# Side-chain swaps in a minibinder against RuvC

The target is the crossover junction endodeoxyribonuclease RuvC of *Caldicellulosiruptor saccharolyticus*, an enzyme that cuts Holliday junctions in DNA. The site is a largely helical surface toward the end of its sequence, bordered by loops.

Target sequence: MRVLGIDPGIALTGYGIIESKNGSEFKVIDYGRIETSSSLKKSMRLLHLYTELCSIISLYQPDVVAIEELFFSKNSKTAITIGEARGVIILTCIQNNLSIYEYTPLQVKQSITGYGRADKTQIQKMVKSLLGLSEIPKPDDVADALAVAMCHILSSSSVLYQEDEV

Starting binder sequence: MTEKEKQEKIAFLQRKLRQMKPNILELGATPEEMAEVYAKLAESIRRILNGEDWSEILDDFVNFVDAGMKKIRAR

Predicted complex (target, then binder):
Amino acid sequence: MRVLGIDPGIALTGYGIIESKNGSEFKVIDYGRIETSSSLKKSMRLLHLYTELCSIISLYQPDVVAIEELFFSKNSKTAITIGEARGVIILTCIQNNLSIYEYTPLQVKQSITGYGRADKTQIQKMVKSLLGLSEIPKPDDVADALAVAMCHILSSSSVLYQEDEV
Amino acid sequence: MTEKEKQEKIAFLQRKLRQMKPNILELGATPEEMAEVYAKLAESIRRILNGEDWSEILDDFVNFVDAGMKKIRAR
Repeated sequence: MRVLGIDPGIALTGYGIIESKNGSEFKVIDYGRIETSSSLKKSMRLLHLYTELCSIISLYQPDVVAIEELFFSKNSKTAITIGEARGVIILTCIQNNLSIYEYTPLQVKQSITGYGRADKTQIQKMVKSLLGLSEIPKPDDVADALAVAMCHILSSSSVLYQEDEV
Repeated sequence: MTEKEKQEKIAFLQRKLRQMKPNILELGATPEEMAEVYAKLAESIRRILNGEDWSEILDDFVNFVDAGMKKIRAR
């Protein structure tokens, strides 16, 4: 199963593609970021995001998409622009017949470190080690995108389905 | 930690080592280096059973594995 993980943002969207055949081994296919210039109108930034995401889907042919669920502690401009980027990403995935799975920050942390209060550094160290990378991926949005893809692989192995099929 | 939580953390750490192992071997870890990793796992399991802090145990384990991989890459 090949998972495309996404950390949404209008200025910078992180992505990571991870493959796993058995739900316990991870093979990194690629990762990177989509940047949009602040000099562009929002509509053009969203179009750029759409266009680049279509290219990534076409190139890597993922089976599913994993995205981090929004958590709002307060109403802010950042929350609104992330929501707009997420809307574009969701539309793009549906247009390409891809299932989308959402995970909370708590679920991502729990799946990777075994507890929900792990700090960012510990998550990044786990991502690096579990994927066999020589360095922690940068920017942080790329590491976050890989983390949510890993979370899907670890969580998609539902106990009921695995027990029935094994 | 309860006894149930201890067993869950032990199983979790064993799974994480199983997930890391192919990468460690692909880098060219020697049998002696793998034995050191398993000795660290055994130490970590003992710390879990003793009720030590999970975040510290996990961090120490990951730092140990990461340092080992860095050393292998450098040779």

The 75-residue binder meets the site with its first and third helices. All structures and binding changes here are computed predictions, not laboratory measurements. Each variant is built on, and compared with, the best design so far, called the template.

## 1. Lys16Ser

What happens when Lys16, in the binder's first helix, becomes serine?

Computed binding rises sharply, and this variant becomes the template. Lysine hydrogen-bonds to the backbone of target Ser111 and rests against Met126 and Leu130. Serine only grazes the latter two, while binder Phe12 now reaches target Met126. A long, charged side chain probably fits this hydrophobic patch poorly.

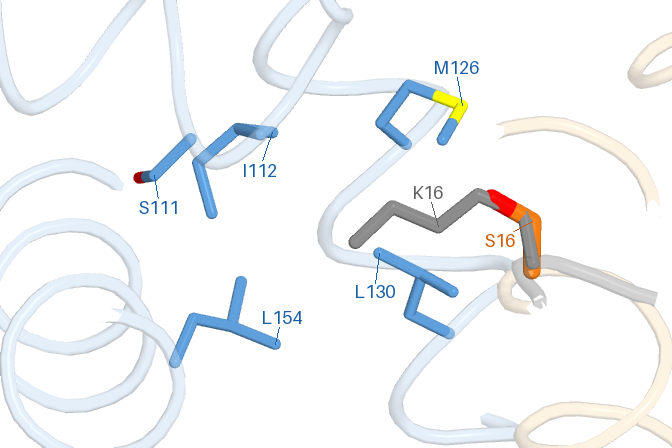
Lys16Ser, with the old side chain gray, the new one orange, and target residues including Ser111, Met126 and Leu130 blue. Dashes in these pictures mark polar contacts in a single prediction; the text goes by what most predictions agree on, which may be fewer bonds.

## 2. Val62Phe

How does phenylalanine compare with Val62 in the binder's third helix?

The prediction is about level, so valine stays. The ring keeps target Met126 and trades Lys125 for Ser129. Binder Asp59 loses its salt bridge to target Lys125, and binder Pro22 leaves target Glu25. The extra bulk seems to rearrange contacts without adding value.

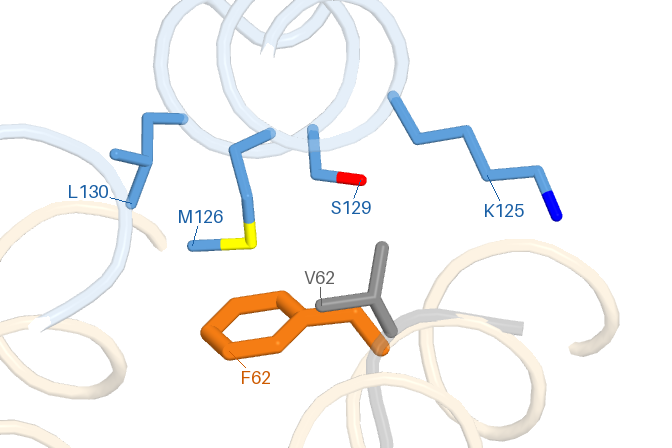
Val62Phe with target Lys125, Met126 and Ser129.

## 3. Arg18Glu

What does the charge reversal Arg18Glu do in the first helix?

The variant is predicted to bind better and becomes the template. Neither side chain holds a lasting contact with the target, and binder Pro22 loses touch with target Glu25. The contacts do not explain this gain.

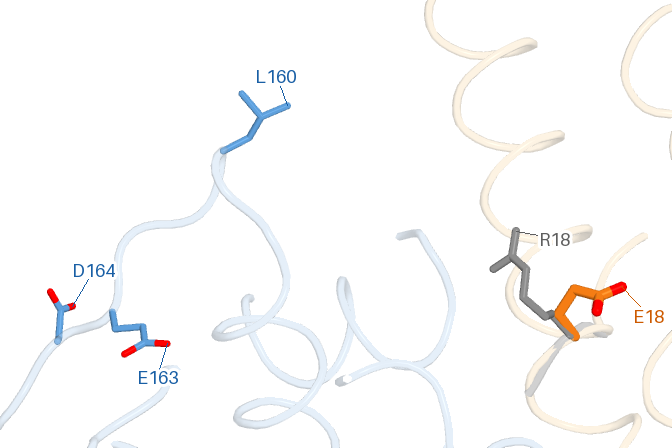
Arg18Glu with target Leu160, Glu163 and Asp164.

## 4. Gln19Leu and Leu58Thr

How do Gln19Leu in the first helix and Leu58Thr in the third fare together?

They bring a large predicted loss, and neither is kept. Leu19 lies against much the same target residues as glutamine but loses the hydrogen bond to the Ser24 backbone. Leu58 sits against target Thr113, Gln122 and Met126, whereas threonine merely brushes Thr113. Binder Ser55 also loses its contacts, although Arg15, Met20 and Trp54 gain some. Lost packing at position 58 is a plausible cause, but the swaps cannot be separated.

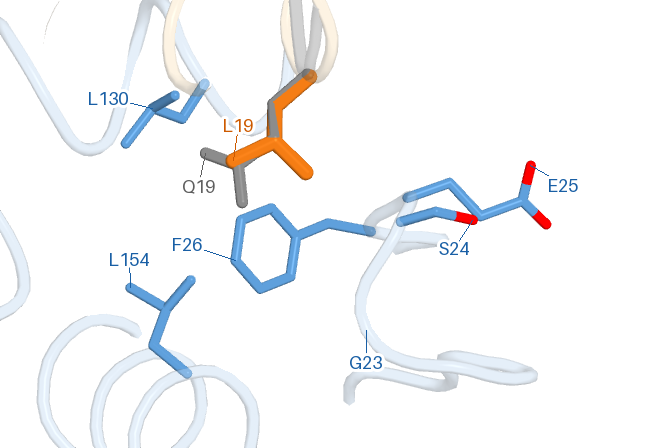
Gln19Leu with target Ser24, Glu25, Phe26 and Leu130.

## 5. Asp66Arg

What follows when the third helix's Asp66 becomes arginine?

Computed binding drops steeply, and the template stands. Aspartate forms a salt bridge with target Lys128, while the arginine variant cannot be placed reliably on the target. Replacing an attractive pair with two positive charges is a likely reason.

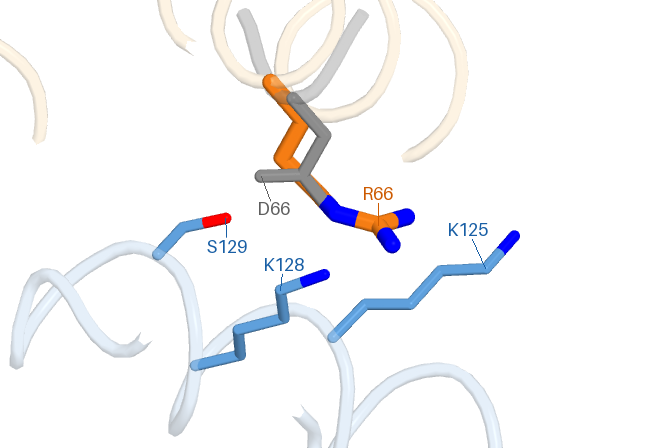
Asp66Arg with target Lys125, Lys128 and Ser129.

## 6. Asp66Gln

What about neutral glutamine at the same position?

It is predicted to bind worse, so aspartate stays. Glutamine touches target Lys128 and Ser129 and hydrogen-bonds to the serine, but the salt bridge is gone. The order of negative, then neutral, then positive suggests that charge matters here.

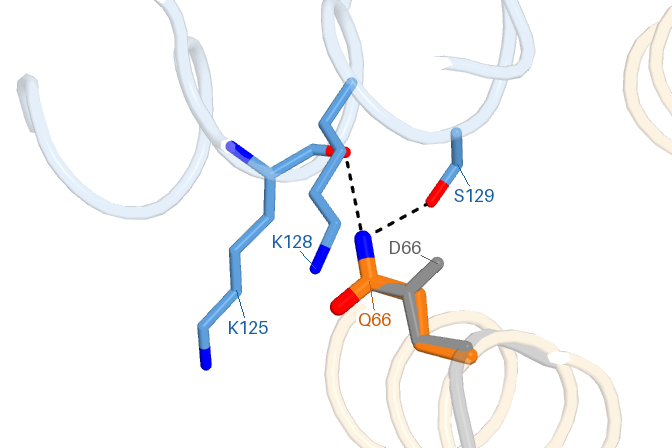
Asp66Gln with target Lys125, Lys128 and Ser129.

## 7. Asn23Gly and Arg73Met

What comes of pairing Asn23Gly in the first helix with Arg73Met in the third?

The pair comes out behind in the prediction and is dropped. Glycine gives up asparagine's contact with target Gly132. Methionine still touches target Ser134 but loses arginine's hydrogen bond to the Gly132 backbone. Elsewhere, binder Met20 gains contact with target Met126. Both swaps appear to loosen the hold on one loop, and either could be responsible.

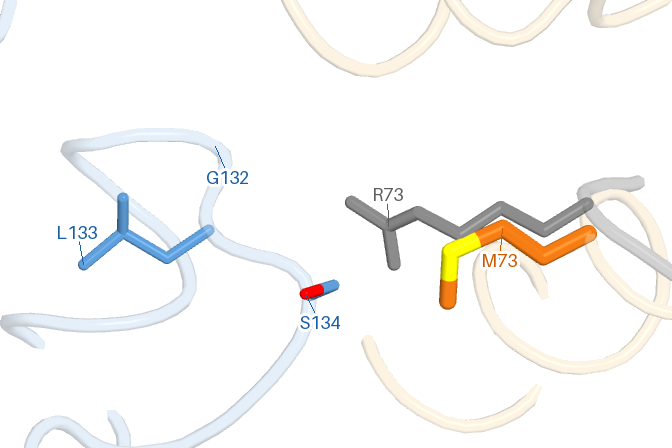
Arg73Met with target Gly132, Leu133 and Ser134.

## 8. Ser55Glu

How does glutamate do in place of the third helix's Ser55?

It is predicted to bind much worse, and serine stays. Both residues lie against target Tyr115, hydrogen-bond to it and make a backbone hydrogen bond to Gln122, so the contacts leave the loss unexplained. The larger size, or a negative charge near target Asp119, may be unfavorable.

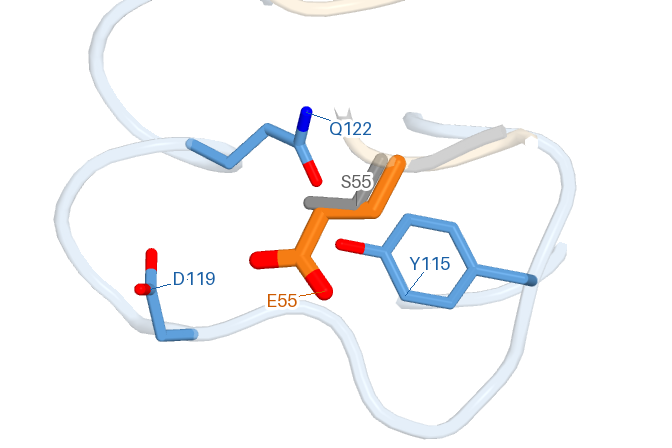
Ser55Glu with target Tyr115, Asp119 and Gln122.

## 9. Phe12Met

What is the effect of Phe12Met in the first helix?

The predicted loss is large, and the template is unchanged. Phenylalanine spans target Ile112, Thr113, Gly114 and Met126, while methionine reaches only Thr113. Both are hydrophobic, so the ring's broad, rigid shape is probably what suits this surface.

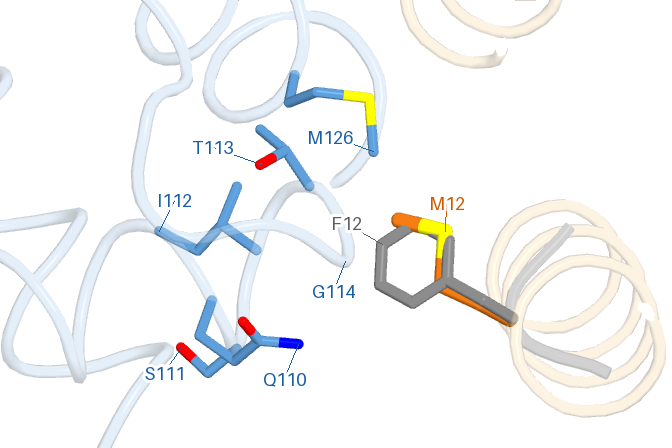
Phe12Met with target Ile112, Thr113, Gly114 and Met126.

## 10. Met20Phe and Leu58Lys

Where do Met20Phe in the first helix and Leu58Lys in the third leave the design?

It falls far behind in the prediction, and both swaps are discarded. In the template, Met20 meets target Ser129 and Leu130, and Leu58 meets Thr113, Gln122 and Met126. The variant has no dependable modelled arrangement. Burying a charge or crowding in a ring could each account for that.

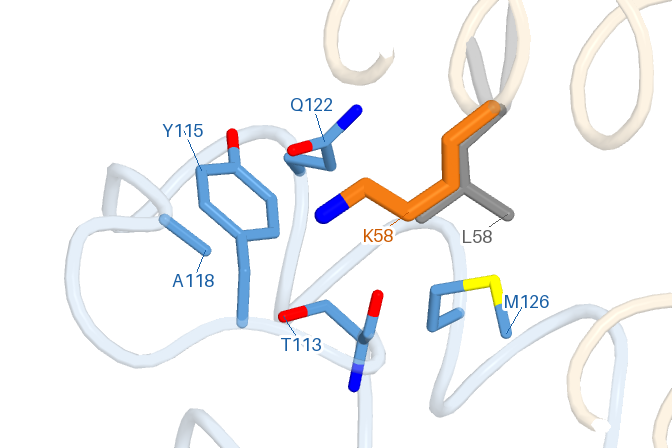
Leu58Lys, laid onto the template's pose, with target Thr113, Gln122 and Met126.

## 11. Leu58Tyr

What if binder Leu58 alone changes, to tyrosine?

Computed binding goes down sharply, so leucine stays. Leucine's fit against target Thr113, Gln122 and Met126 gives way to a complex too uncertain to read. Tyrosine may be too large or too polar. A preference for a medium-sized hydrophobic residue would also fit the threonine and lysine variants.

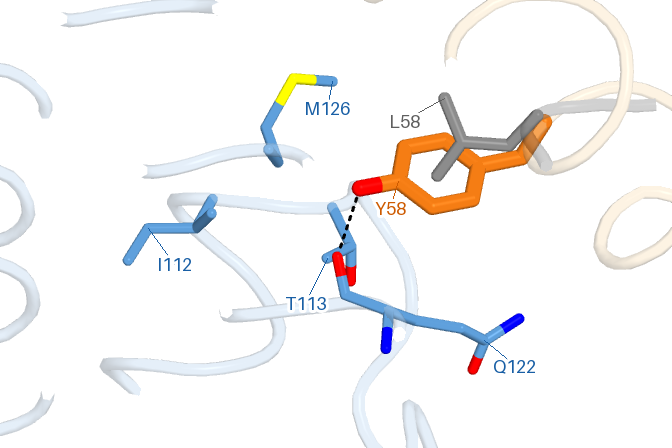
Leu58Tyr with target Thr113, Gln122 and Met126.

## 12. Gln19Tyr and Tyr38Glu

How does the design fare with Gln19Tyr in the first helix and Tyr38Glu in the second?

It comes out ahead in the prediction, and both swaps enter the template. Tyr19 hydrogen-bonds to the backbone of target Gly23 instead of Ser24. It still rests on Ser24 and Phe26, leaves Leu130, and adds Gly23, Glu25 and Leu154. Binder Arg15, Met20 and Met69 also gain contacts, while position 38 has no stable contact before or after. The ring's wider coverage may help, but neither swap can be credited alone.

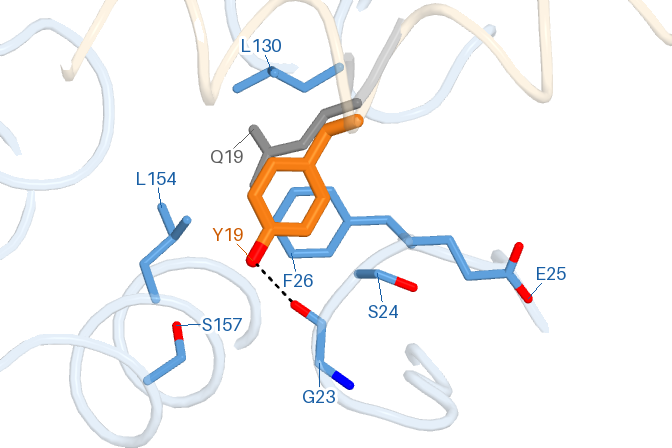
Gln19Tyr with target Gly23, Ser24, Glu25, Phe26 and Leu154.

## 13. Arg15Gln

What does Arg15Gln do in the first helix?

Computed binding hardly moves, and arginine stays. Its hydrogen bond to the backbone of target Leu154 disappears, and glutamine finds no regular partner. Binder Tyr19 gains target Leu130, while binder Met69 loses target Gly132. The bond appears to contribute little.

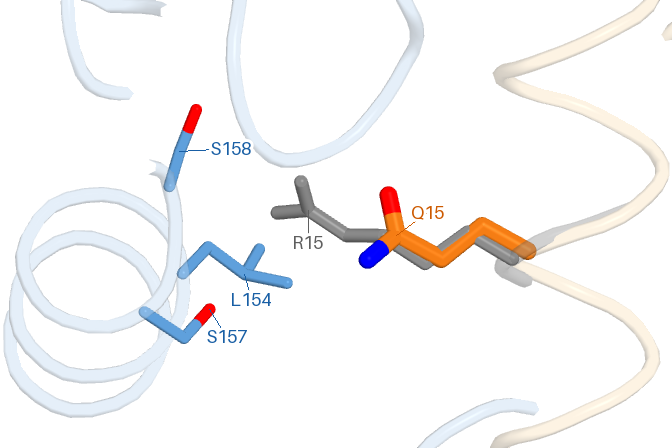
Arg15Gln with target Leu154, Ser157 and Ser158.

## 14. Lys9Gln

How does glutamine compare with Lys9 in the first helix?

The two are predicted to bind about equally, so the template stands. Glutamine does not replace lysine's hydrogen bond to the backbone of target Gly114. Binder Arg15 and Met20 also let go of target Leu154 and Met126, respectively. These contacts seem dispensable.

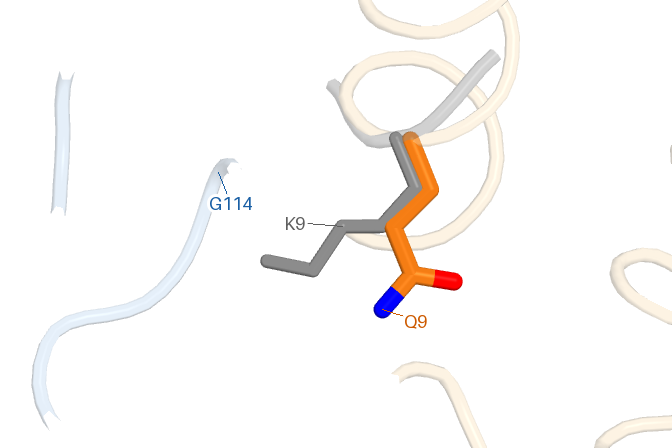
Lys9Gln with target Gly114.

## 15. Trp54Phe

What happens when the third helix's Trp54 becomes phenylalanine?

The prediction is essentially unchanged, and tryptophan stays. Phenylalanine still leans on target Tyr115 but lacks the hydrogen bond to the Thr113 backbone. Binder Arg15 again loses its bond to target Leu154. An aromatic ring may be enough here.

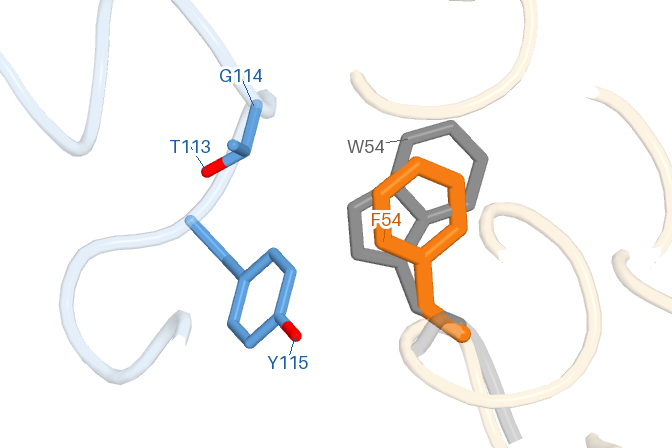
Trp54Phe with target Thr113, Gly114 and Tyr115.

## 16. Arg15Gly

What if Arg15Gly removes that binder side chain altogether?

Computed binding remains about the same, and the swap is not kept. The hydrogen bond to target Leu154 goes, as does binder Met20's contact with target Met126. Like the glutamine variant, this suggests that position 15 carries little of the interface.

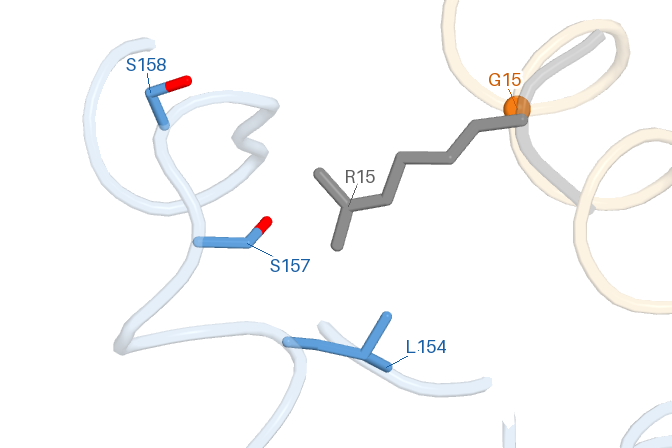
Arg15Gly with target Leu154, Ser157 and Ser158.

## The resulting design

The best design is variant 12, which carries Lys16Ser, Arg18Glu, Gln19Tyr and Tyr38Glu. It is predicted to bind far better than the start, with a confidently modelled interface.

Its sequence: MTEKEKQEKIAFLQRSLEYMKPNILELGATPEEMAEVEAKLAESIRRILNGEDWSEILDDFVNFVDAGMKKIRAR

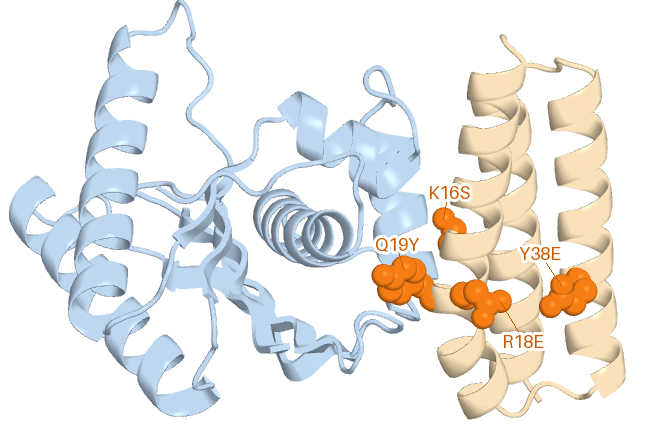
The whole complex, with the target pale blue, the binder pale orange and the side chains that differ from the start as orange spheres.

## What this target wants

The predictions favor a hydrophobic center against target Thr113 and Met126, made of the broad ring of binder Phe12 and the medium-sized Leu58. Beside them, position 16 does much better with a small serine than with lysine. Around this center, they favor binder Asp66 opposite target Lys128 and binder Ser55 beside target Tyr115.

Binder Tyr19 with Glu38 is supported only as a pair, as is keeping Asn23 and Arg73 by the target's Gly132 loop. Binder Glu18 is favored for no evident structural reason. Positions 9, 15, 54 and 62 tolerate the swaps tried, so a modelled hydrogen bond is not always an important one.

The predictions argue against methionine at binder position 12, glutamate at 55, and a neutral or especially a positive residue at 66. At 58 they disfavor tyrosine and, less certainly, small polar or charged side chains.